# Side-chain replacements in a minibinder against a cyclophilin-like protein

A tyrosine in a glycine-rich loop was the most distinctive residue of this site on the target, a cyclophilin-like domain-containing protein from Viridibacillus. The site also offered phenylalanines on a strand and many acidic side chains.

Target sequence: MGIPHTRQPFIRLICQGSRKEFMMPTLKGTIIIQEMKGPNILYIDKTALAKYFIDFDGKEVQTNLHLQKSQSQEYRGTAEIFYFEGKDGYGGNKFANDFYIDDQDILELLEEHEGEIVELVVELI

Starting minibinder, 85 residues: MEELREYVRRRAKLSGVGEGGVEIRHVPLSEEQAEELLENLSDEELLEVFGLDPEEYEVLEVIRQKGNRRYMIQLIARKKTPEEQ

All structures and binding effects described here were computed, and none was measured in an experiment. Each trial made replacements in the incumbent, the best design so far, and was compared with it.

## Trial 1: lysine 13 to arginine, leucine 60 to phenylalanine

The binder's loop residue Lys13 formed salt bridges with target Asp98 and Asp105, and Leu60, on its second strand, rested against target Tyr90. The variant was a poorer predicted binder and was dropped. It had no reliable modelled placement, so contacts could not show whether either larger side chain fitted badly.

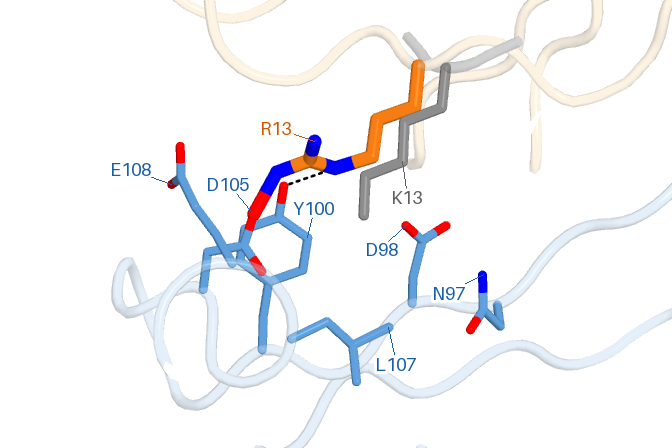
Lysine 13 (gray) to arginine (orange), with target residues including Asp98 and Asp105 in blue. In every panel, a dashed line is a polar contact in that particular model; some don't hold up in repeat predictions, and the text doesn't count them.

## Trial 2: arginine 11 to isoleucine, isoleucine 76 to asparagine

Arg11, in the binder's first helix, paired with target Glu80 and lay against Tyr100; Ile76, on its third strand, touched target Tyr90. This design was predicted to bind far more weakly and was discarded. No dependable complex emerged, perhaps because a charge pair and a nonpolar contact were removed together.

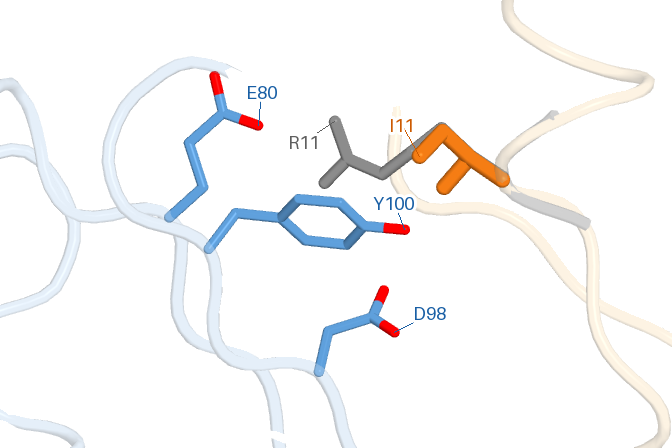
Arginine 11 to isoleucine, overlaid on the earlier pose near target Glu80 and Tyr100.

## Trial 3: arginine 11 to alanine, serine 15 to histidine

Arg11, the partner of target Glu80, was now replaced along with the binder's loop residue Ser15, whose backbone hydrogen-bonded to that of target Phe95. The result was a far poorer predicted binder, and the incumbent stayed. The variant's position was uncertain. Loss of the arginine was a plausible cause, although the histidine could have contributed.

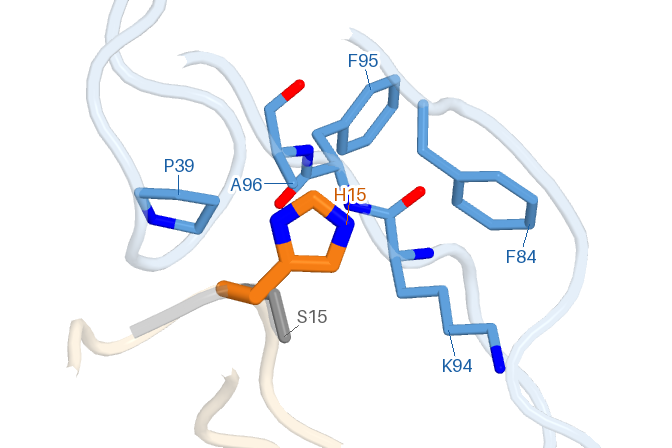
Serine 15 to histidine, overlaid on the earlier pose near target Pro39 and Phe95.

## Trial 4: leucine 60 to valine

Binder Leu60, which touched target Tyr90, was shortened on its own. Predicted binding was essentially unchanged, and leucine was retained. Valine still reached the ring, and binder Glu19 gained a backbone hydrogen bond to the same tyrosine. Either aliphatic side chain apparently sufficed.

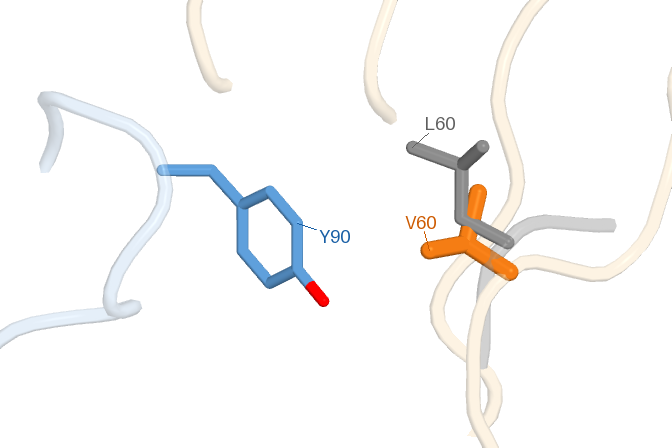
Leucine 60 to valine beside target Tyr90.

## Trial 5: proline 28 to leucine

Pro28, on the binder's first strand, sat against target Phe82. The variant was predicted to bind more tightly and became the incumbent. Leu28 kept that contact. Elsewhere, binder Arg10 gained a salt bridge with target Asp103 and binder Glu19 a backbone bond with Tyr90, while binder Gln65 lost its packing against Phe84. Leucine may have covered the aromatic ring better, or suited the strand by restoring the backbone NH that proline lacks.

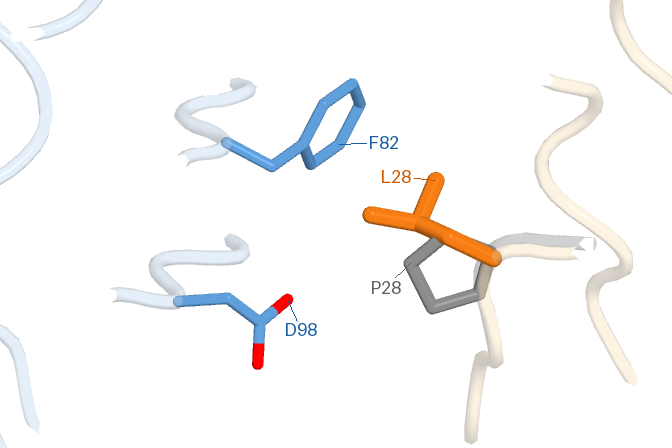
Proline 28 to leucine near target Phe82 and Asp98, with the old binder overlaid on the new pose.

## Trial 6: isoleucine 24 to histidine

Ile24, also on the binder's first strand, leaned on Asp88 in the target's tyrosine loop. Histidine made a poorer predicted binder and was not kept. It hydrogen-bonded to Asp88 and touched both that residue and target Lys94, so the contacts did not explain the decline. Isoleucine's preference for strands may have mattered more.

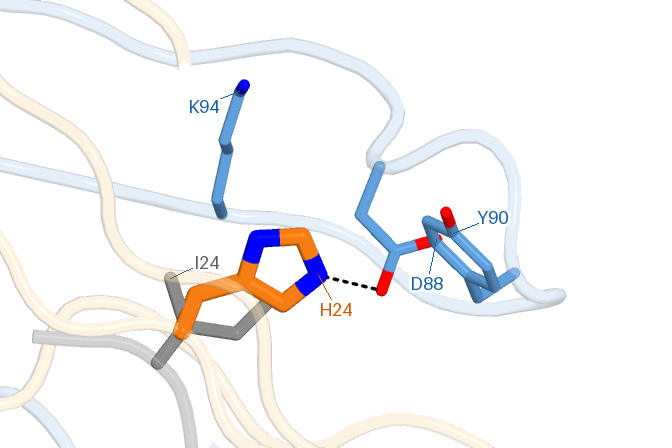
Isoleucine 24 to histidine with target Asp88, Tyr90 and Lys94.

## Trial 7: tyrosine 7 to aspartate, leucine 14 to phenylalanine

The binder's helical Tyr7 only grazed target Glu80, while its loop residue Leu14 lay against target Gly38 and Pro39. With both replaced, the design was predicted to bind more weakly and was set aside. Asp7 made no lasting contact, and Phe14 kept only Gly38. Despite new packing elsewhere, binder Arg11 lost its links to target Asp102 and Asp103, and binder Arg69 its salt bridge to Asp57. A carboxylate near this acidic surface may have been unfavorable, but neither replacement was tested alone.

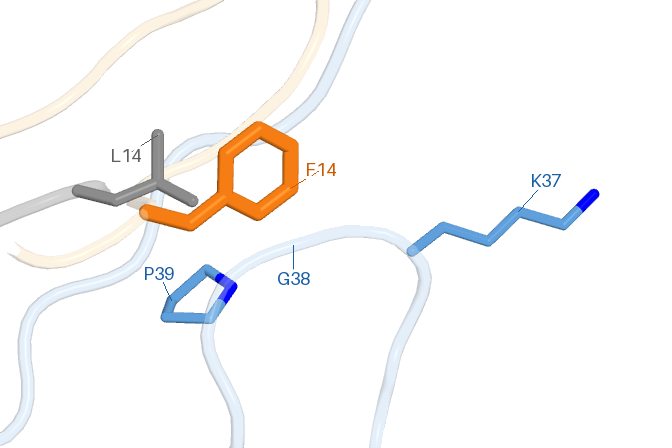
Leucine 14 to phenylalanine beside target Lys37, Gly38 and Pro39.

## Trial 8: glutamine 65 to leucine

Gln65, on the binder's second strand, by now only brushed target Phe84. The leucine variant was a poorer predicted binder, so glutamine remained. Leu65 found no steady partner, and binder Arg11 lost its hydrogen bond to the backbone of target Asp102. The added nonpolar surface seemingly earned no packing in return.

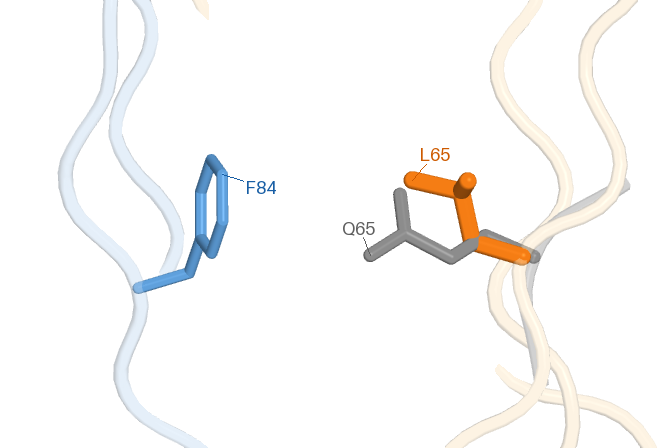
Glutamine 65 to leucine near target Phe84.

## Trial 9: isoleucine 24 to lysine

Binder Ile24, resting against target Asp88, was exchanged for a positive residue. The variant was predicted to bind more weakly and was dropped. Lys24 formed a salt bridge with Asp88, and some packing appeared elsewhere, but binder Leu14, Ser15 and Arg11 lost contacts with target Gly38, Phe95 and Asp102, respectively. Both polar replacements at this position had engaged Asp88 without benefit, suggesting that isoleucine served mainly to support the strand.

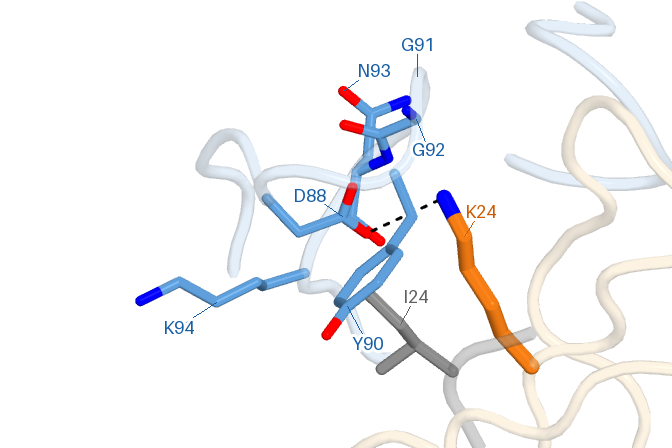
Isoleucine 24 to lysine with target Asp88, Tyr90 and Lys94.

## Trial 10: arginine 11 to methionine, isoleucine 76 to tryptophan

In the incumbent, Arg11 bridged target Glu80 and Asp103, lay against Tyr100 and bonded to the Asp102 backbone; binder Ile76 touched target Tyr90. A far poorer predicted binder resulted, and the incumbent stood. No trustworthy arrangement was found. Methionine offered length without charge, which may have been insufficient, though the bulky tryptophan could also have interfered.

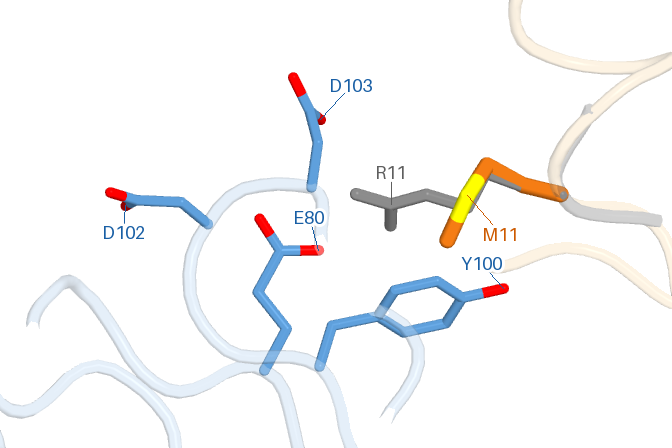
Arginine 11 to methionine, overlaid on the earlier pose near target Glu80, Tyr100, Asp102 and Asp103.

## Trial 11: valine 17 to tryptophan, arginine 70 to asparagine

Both residues lay in binder loops: Val17 skimmed target Lys37, Gly38 and Asp88, and Arg70 paired with target Glu80. The design was predicted to bind more weakly and was not adopted. Trp17 settled against Lys37, and Asn70 hydrogen-bonded to target Asp57. Packing grew around target Asp98, but the salt bridges of binder Arg69 and Arg70 disappeared, as did hydrogen bonds to the backbone at target Tyr90 and Asp102. Those losses may have outweighed the gains.

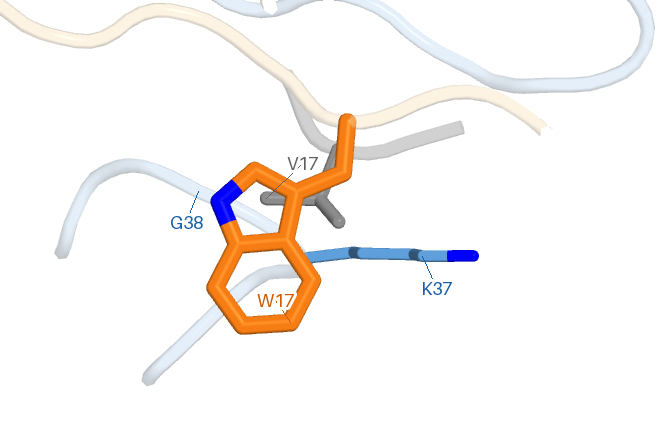
Valine 17 to tryptophan beside target Lys37 and Gly38.

## Trial 12: valine 17 to aspartate, arginine 69 to alanine

Binder Val17 had only its glancing contacts, whereas the binder's loop residue Arg69 paired with target Asp57 and touched Gly58. This variant was a better predicted binder, and both replacements were carried forward.

Asp17 nestled against target Lys37, Gly92 and Asn93, hydrogen-bonding to both the backbone and side chain of Asn93. Ala69 held Asp57 through packing and a backbone hydrogen bond. Binder Glu19 traded its bond to target Tyr90 for a salt bridge with Lys37, and binder His26 and Leu28 reached target Asp98. The short, polar aspartate plausibly anchored the loop despite the like charge of nearby target Asp88, although its effect was not isolated. Binder Arg11 again lost its bond to Asp102, which therefore seemed dispensable.

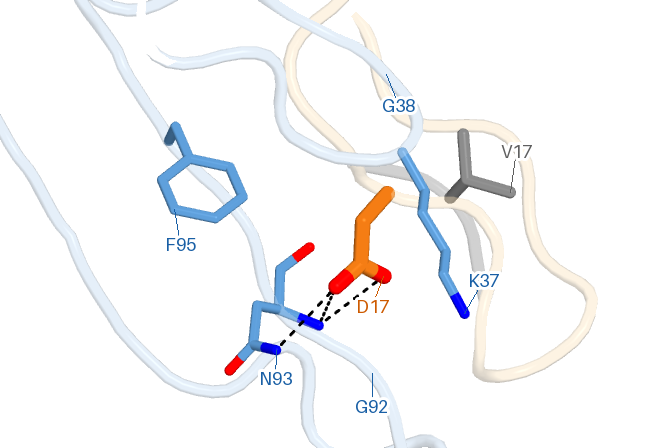
Valine 17 to aspartate with target Lys37, Gly92 and Asn93.

## Trial 13: methionine 72 to isoleucine

Met72, on the binder's third strand, lay against target Phe82. The variant was a comparable predicted binder, and methionine stayed. Ile72 preserved the contact, although binder Ala69 and Gln74 lost packing against target Asp57 and Lys94, respectively. The ring appeared to accept either hydrophobic partner.

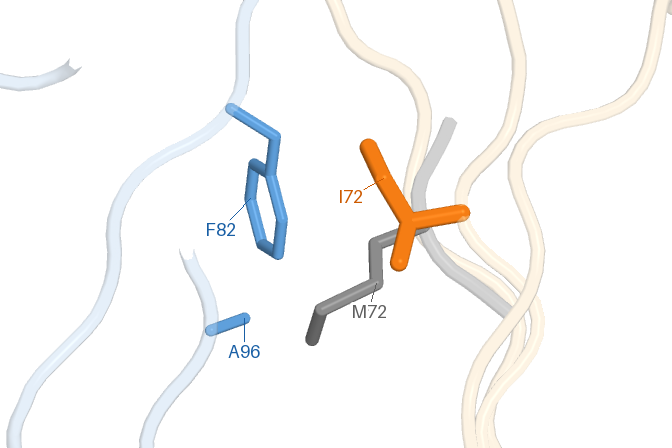
Methionine 72 to isoleucine near target Phe82 and Ala96.

## Trial 14: asparagine 68 to glutamine, arginine 70 to valine

The binder's loop residue Asn68 hydrogen-bonded to the backbone of target Ile54 and touched Asp57, while binder Arg70 formed its salt bridge with Glu80. The new design was predicted to bind more tightly and took over as incumbent. Gln68 and Val70 each contacted Asp57 and made a backbone hydrogen bond to it, and Val70 still touched Glu80. Gathering the loop around this aspartate may have repaid the lost interactions, but credit could not be divided between the replacements.

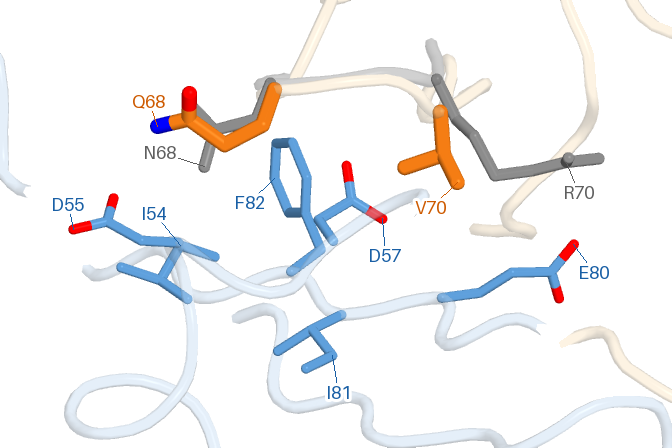
Asparagine 68 to glutamine and arginine 70 to valine, with target Ile54, Asp57 and Glu80.

## Trial 15: arginine 11 to asparagine, isoleucine 24 to asparagine

Binder Arg11 still engaged target Glu80, Asp103 and Tyr100, and binder Ile24 touched Asp88. The variant was predicted to bind far more weakly and was discarded. It could not be placed with any certainty. A short, neutral asparagine was unlikely to substitute for the arginine, and polar residues at position 24 had already fared poorly.

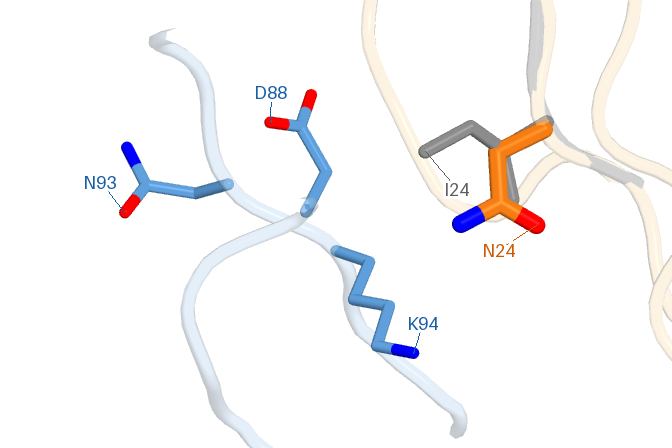
Isoleucine 24 to asparagine, overlaid on the earlier pose near target Asp88, Asn93 and Lys94.

## Trial 16: aspartate 17 to valine, glutamate 58 to arginine

Binder Asp17 contacted target Lys37, Gly92 and Asn93, while Glu58, on the binder's second strand, had no stable target partner. The pair of replacements gave a poorer predicted binder and was rejected. Val17 made only fleeting contacts and Arg58 no steady ones. Binder Ile24 reached target Lys94, but binder Glu19 lost its salt bridge to Lys37 and binder Glu61 its packing against Tyr90. This supported a role for Asp17, though the charge reversal at position 58 could also have mattered.

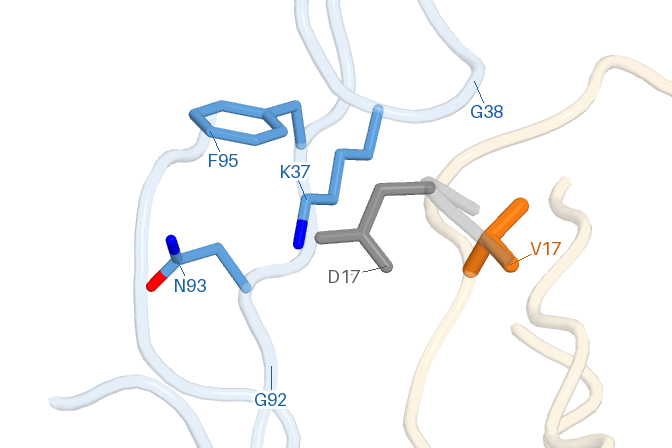
Aspartate 17 to valine with target Lys37, Gly38 and Asn93.

## The final design

The best design came from trial 14 and carried Asp17, Leu28, Gln68, Ala69 and Val70. It was a far better predicted binder than the starting design, with a confidently modelled interface.

Final sequence: MEELREYVRRRAKLSGDGEGGVEIRHVLLSEEQAEELLENLSDEELLEVFGLDPEEYEVLEVIRQKGQAVYMIQLIARKKTPEEQ

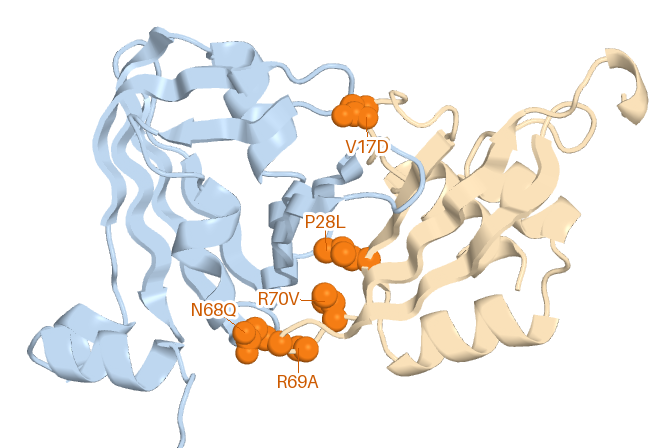
The final complex, with the target pale blue, the binder pale orange and side chains that differ from the start as orange spheres.

## What this target wanted from a binder

The predictions favored positive side chains at binder positions 10, 11 and 13, facing target Glu80, Asp98, Asp103 and Asp105. Every variant lacking Arg11 was a far poorer predicted binder, although each carried a second replacement.

They also favored medium-sized hydrophobic residues against the target's rings: binder positions 28 and 72 on Phe82, and 60 and 76 on Tyr90. In the binder's loops, the preferred designs used hydrogen bonds, with Asp17 engaging target Asn93, the Ser15 backbone meeting Phe95, and the backbone of residues 68 to 70 holding Asp57, where arginines proved unnecessary.

The predictions argued against histidine or lysine at binder position 24 and leucine at 65. Designs with new large aromatic residues also fared poorly, though always alongside another replacement. An added hydrogen bond or salt bridge did not by itself ensure tighter predicted binding.